The binder covered a largely helical, hydrophobic face of a family 2 glycosyl transferase from Pseudomonadota. The surface ran from an isoleucine-rich stretch, across an aromatic centre, to a leucine-bearing loop and a patch of prolines and methionines.

The target sequence: MMSEFQIGAIVPTYRHVKALPAIVDQLVAQNCPVIIIDDGNSPELAEVIESQREPMRGVDVIRLQENGGKGGAVKQGFLAAQKAGWSHALQIDADGQHDISQLPHLIHLAKQNPEAVICGVPVYDHTIPKGRKIGREITHFWVRIETLSLEINDSMCGFRVYPVSDAVHVVRHEFIGARMDFDTEMLVQLNWRGLRVVEHPTKVIYPEENVSNFRMLWDNVRITAMHTRLAIQAPIRVPVRMMRRLMSNKYPKPN

The starting design, a two-helix minibinder of 65 residues: SKEELLREVDRIYRISLRQYEKIDKEIEEFGEDGEDGELKLYRDLMGIQLTFFFAAAKFIVESLN

Co-folded model of the target and the binder:
Amino acid sequence: MMSEFQIGAIVPTYRHVKALPAIVDQLVAQNCPVIIIDDGNSPELAEVIESQREPMRGVDVIRLQENGGKGGAVKQGFLAAQKAGWSHALQIDADGQHDISQLPHLIHLAKQNPEAVICGVPVYDHTIPKGRKIGREITHFWVRIETLSLEINDSMCGFRVYPVSDAVHVVRHEFIGARMDFDTEMLVQLNWRGLRVVEHPTKVIYPEENVSNFRMLWDNVRITAMHTRLAIQAPIRVPVRMMRRLMSNKYPKPN
Amino acid sequence: SKEELLREVDRIYRISLRQYEKIDKEIEEFGEDGEDGELKLYRDLMGIQLTFFFAAAKFIVESLN
């Protein structure tokens, strides 16, 4: 008997706690248990996050000692999801930028393609700043090269369903950046492992502006370092994935 | 199967080359005020990666078996 489909949500939380109760309520309303990862918030915010703990509704909280970044929080969430026996984990941020009404669609796709990563892909309109548009296109180009694949057209969105066993394997055995680079690197690593990527368009509530040029520069350094690590590995990883997919039926093409 | 893999590598190469050319054009149209300096560096890196990586990928696939 194949393992039963069971999905829960991992909610990495740092500073943005106002939307958290509504997000938890929406997840619970969809019969989705929740693991909130408190990524080293101040004691004041940690108390707010801890108030969400409600075992009778399937809501748990795990507090980390220090802020290790979104990727560090999500890594801990995958380990907890494995202990909870979940077959799949939804990653969703606590900041309210993602439309949870799309969750039934993501779950449907995950049930149809249990060996795939299901990615919510934001739909941007024509008002996106040109520099940001070009930067996203560069990242998509690099991911295409690194995977030698057309499966991934947006690697930067953190609204996704992961197969837990594969996600845990990757976070235990691979280096994956802990900050903004986590979402892209995780997806590339899973694709190298053989998993297919299924994309579903989602609405994004665009965040308020207020980004300094200095922060953008440091983000570019992290992204460049990540792509360098991936580019060095890709000549070996891609052929291994090709062989793994040829020699096994574990990762079939999506329906 | 080796022939299928080589065809897929070539197909992805052609798509990636068109993407590179599109990005190159967009960077030139974006302008020159500071911000395009980093984008031009990334474009140059992309060109190098496109050439090297697909040559390496073809070599590795041809070496399989």

All structures and outcomes here were computed, not measured, and could be mistaken. Each candidate carried swaps in the binder and was compared with the current lead, initially the starting design.

The first candidate combined Y42->H and M46->Y. Both old residues lay against target I138 and W142; Y42 also hydrogen-bonded to target T224, and M46 touched target F141. The predicted outcome was a large loss of binding. No reliable pose emerged, but either swap may have disturbed the fit around the aromatic centre.

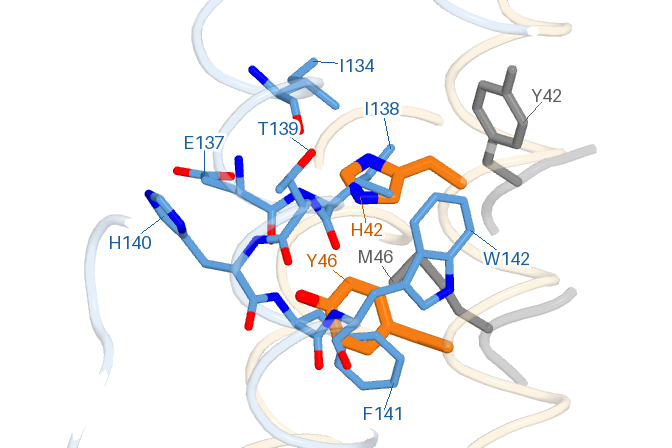
Y42->H and M46->Y overlaid on the earlier pose near target I138, F141 and W142, with old side chains gray, new ones orange and target residues blue. These views use one predicted model apiece and draw its polar contacts as dashes; the text counts only contacts that most of the models share.

Next came S16->Y, Q19->V, K22->E and I23->H. On the target, S16 grazed F141, Q19 rested against it, K22 formed a salt bridge with E137, and I23 met E137 and I138. Against the current lead, the modelled hold was far looser. The binder could not be placed confidently; repulsion between the new glutamate and target E137 was one possible cause.

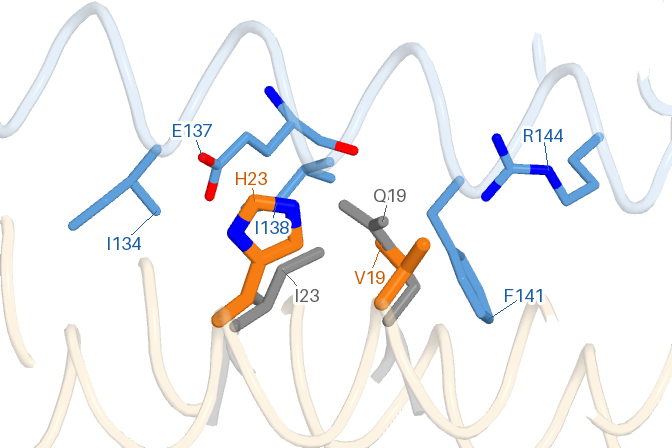
I23->H and Q19->V overlaid on the earlier pose near target E137, I138 and F141.

S16->E and A57->S replaced small residues that brushed the target, S16 at F141, R144 and I145, and A57 at L148. The computed effect on binding was negative. The pose was uncertain, though added polarity may have suited these mostly oily surroundings poorly.

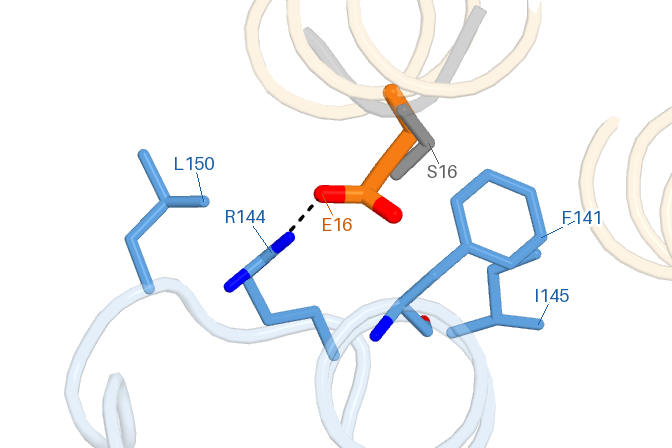
S16->E beside target F141, R144 and I145.

I23->M and E26->Y changed the isoleucine lying on target E137 and I138 and the glutamate paired with target K133. The predicted verdict was much worsened binding. Without a dependable pose, the forfeited salt bridge remained only a possible explanation.

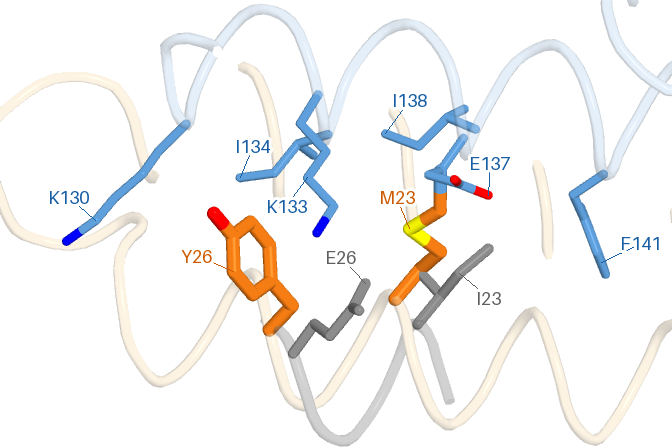
I23->M and E26->Y beside target K133, E137 and I138.

Another candidate carried F30->Y, E32->K and L39->F. F30 had covered target K130, G131 and I134, L39 had touched only I134, and E32 had no lasting partner. Predicted binding moved upward, and this became the current lead. Y30 kept the same neighbours and K32 stayed free, while F39 additionally reached target G131 and I138. Its broader nonpolar surface plausibly helped, although no swap was tested alone.

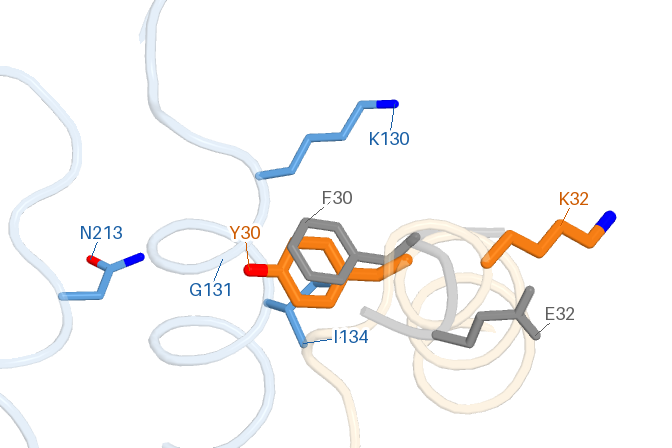
F30->Y and E32->K with target K130, G131 and I134.

S16->Y and Y42->N altered the serine skimming target F141 and the tyrosine engaging target I138, W142 and T224. The outcome was a large predicted loss of binding. No trustworthy pose was found. Tyrosine may have crowded position 16, or asparagine may have been too short at 42.

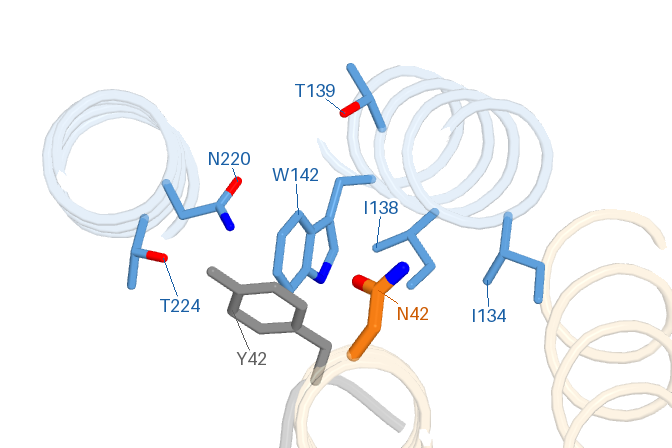
Y42->N overlaid on the earlier pose near target I138, W142 and T224.

R11->W, E26->H and F54->D followed. R11 had grazed target L150, E26 had paired with target K133, and F54 had rested on target I145 and L148. The expected hold was far looser than the current lead's. The new contacts were unresolved, but aspartate is costly to bury among hydrocarbons, and losing the salt bridge may have added to the damage.

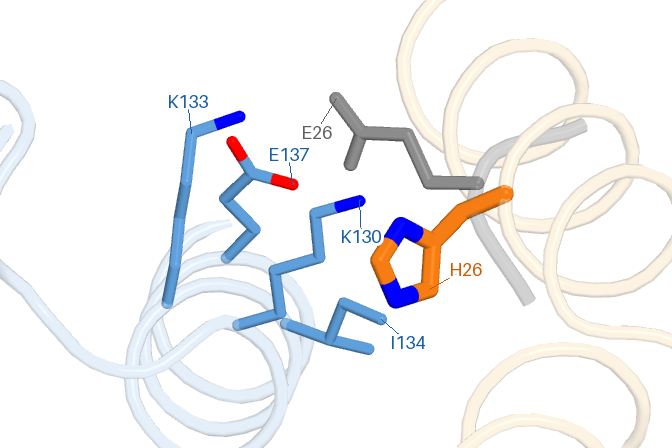
E26->H overlaid on the earlier pose near target K133, I134 and E137.

L5->M, S16->L, K40->L and F52->Y changed lightly engaged positions. L5 had brushed target M242, and S16 target F141, R144 and I145, while K40 and F52 lacked steady partners. The predicted effect on binding was positive, and all four swaps were kept. M5 settled among target P239, M242, M243 and L246, L16 pressed against target F141 and R144, and Y52 met target P235. Together, the added packing apparently outweighed losses elsewhere, including binder K22's salt bridge.

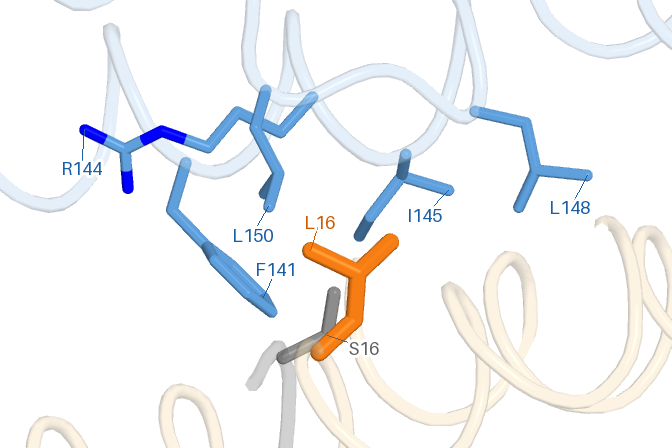
S16->L beside target F141, R144 and I145.

I23->V and E29->D shortened the isoleucine now touching target F141 and a glutamate outside the interface. The computed verdict was worsened binding. V23 only skimmed target E137 and I138, and the distant binder M5 lost much of its packing. Valine may have lacked the necessary reach, though the aspartate could also have weakened the helix.

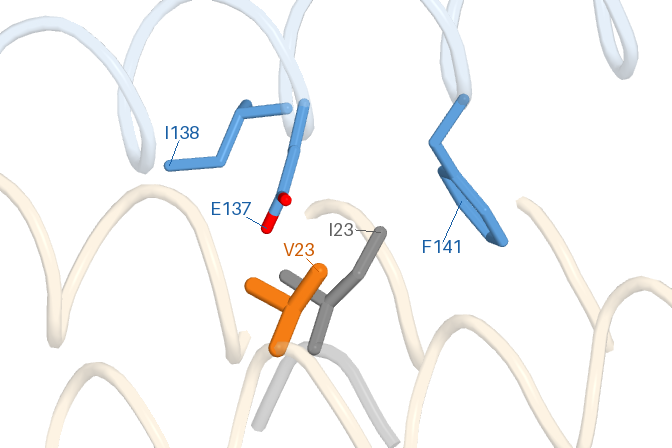
I23->V beside target E137, I138 and F141.

F39->E, Y42->F and I60->R came together. F39 had spanned target G131, I134, G135 and I138; Y42 had touched target I138 and W142 and hydrogen-bonded to N220; I60 had covered target P235, I236 and P239. Predicted binding moved sharply downward. E39 and R60 made only glancing contact, while F42 lay against target W142 and W218 without the hydrogen bond. Placing charges on two nonpolar patches was a likely cause.

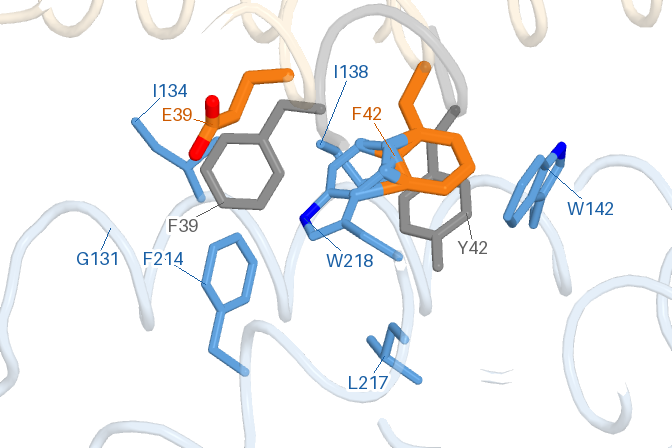
Y42->F and F39->E near target I134, W142, F214 and W218.

Y20->F and I60->Y changed the ring resting on target F141 and the isoleucine over target P235, I236 and P239. The outcome was no real change in predicted binding, so the current lead stood. F20 kept its partner, suggesting that the hydroxyl was dispensable, while Y60 retained only target P239. Gains and losses elsewhere may have cancelled.

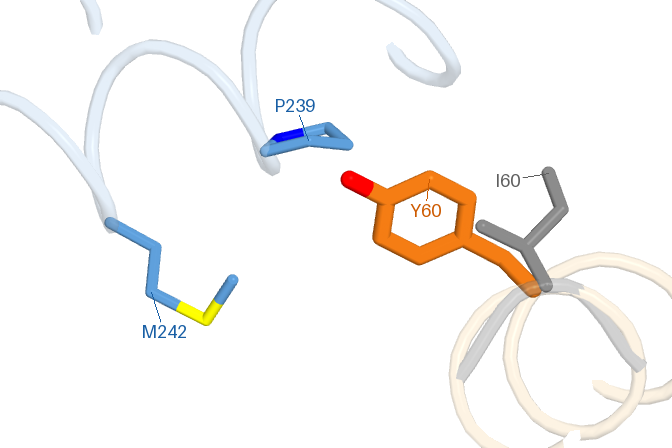
I60->Y near target P239 and M242, with the old binder overlaid on the new pose.

S1->M and L64->M sat at the binder's ends, where S1 had brushed target L246 and L64 had touched target M243. The modelled hold was firmer than the current lead's, and both were carried forward. M1 found no steady partner in this model, whereas M64 bridged target P239 and M243, perhaps because flexible methionine could follow that uneven surface.

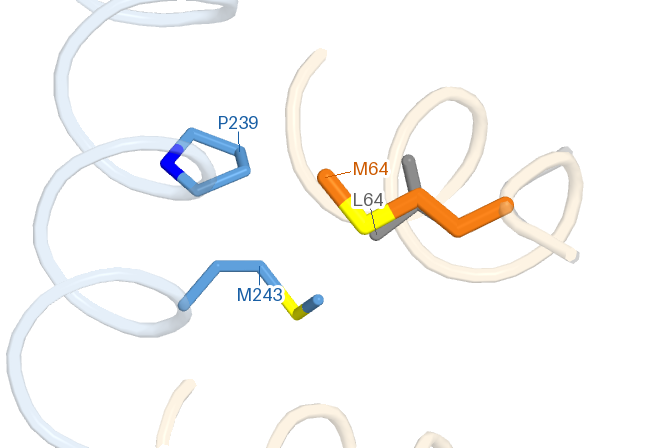
L64->M beside target P239 and M243.

V9->L and I12->M replaced a valine touching target L148 and M242 and an isoleucine touching target L148 and L150. The effect on computed binding was positive, making this the current lead. L9 kept only target M242, while M12 lay along target L148, S149 and L150. Better loop coverage may have helped, as may exchanging two beta-branched residues for ones that favor helices.

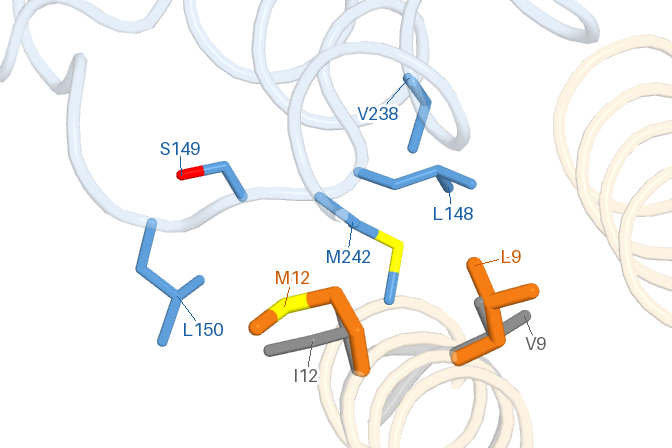
I12->M and V9->L beside target L148, S149, L150 and M242.

R14->E and D33->E involved residues with no persistent target contact. The predicted verdict was steady binding, and neither was kept. The new glutamates also stayed clear of the target, which probably explained why even a charge reversal mattered little.

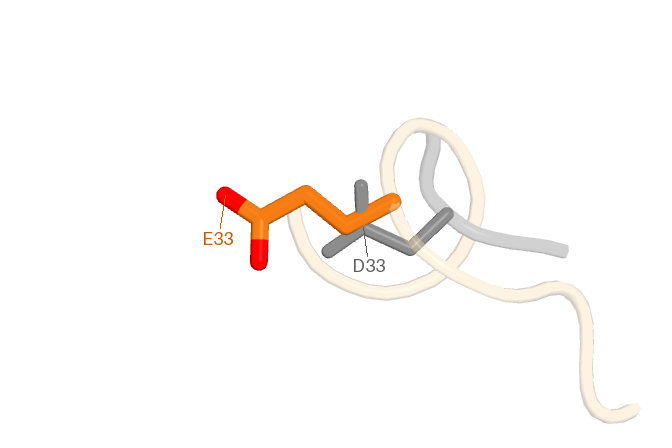
D33->E, with no target residue near enough to be drawn.

F39->Y, Y42->R, L50->F and I60->V ran along the second helix. F39 had covered the target around G131 and I134, Y42 had engaged target I138, W142 and N220, L50 had touched target I145, and I60 target P235 and I236. Predicted binding moved neither up nor down appreciably, and the current lead remained. Y39 hydrogen-bonded to the backbone of target G131, and R42 to target T139 and the backbone of G135. F50 kept target I145, and V60 met target P239. The new polar bonds may have offset lost packing.

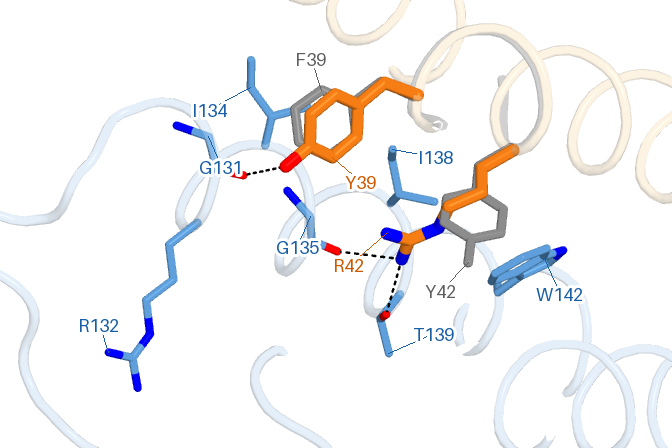
F39->Y and Y42->R beside target G131, G135, I138 and T139.

The best design overall was the one completed by V9->L and I12->M, which also inherited S1->M, L5->M, S16->L, F30->Y, E32->K, L39->F, K40->L, F52->Y and L64->M. It was predicted to bind far better than the start, with a confidently modelled interface.

Its sequence: MKEEMLRELDRMYRILLRQYEKIDKEIEEYGKDGEDGEFLLYRDLMGIQLTYFFAAAKFIVESMN

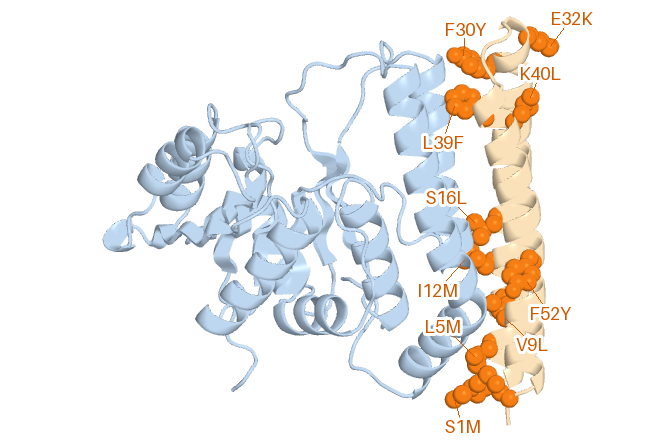
The whole final complex, with the target pale blue, the binder pale orange and side chains that differ from the start as orange spheres.

The predictions favored broad nonpolar coverage, although grouped swaps left individual contributions uncertain. Binder L16, Y20, I23, M46, L50 and F53 covered the target's centre at F141, W142 and I145, with binder Q19, E38 and Q49 adding hydrogen bonds. Aromatic rings at binder positions 30 and 39 suited the surface around target G131 and I134. Methionine suited position 12 against the target's loop, and positions 5 and 64 against its proline and methionine patch. Position 42 appeared to want a long side chain able both to pack and to hydrogen-bond, while 60 tolerated several uncharged ones. The predictions disfavored candidates that put charge at binder positions 16, 39, 54 or 60, placed tyrosine at 16, or replaced I23 or E26.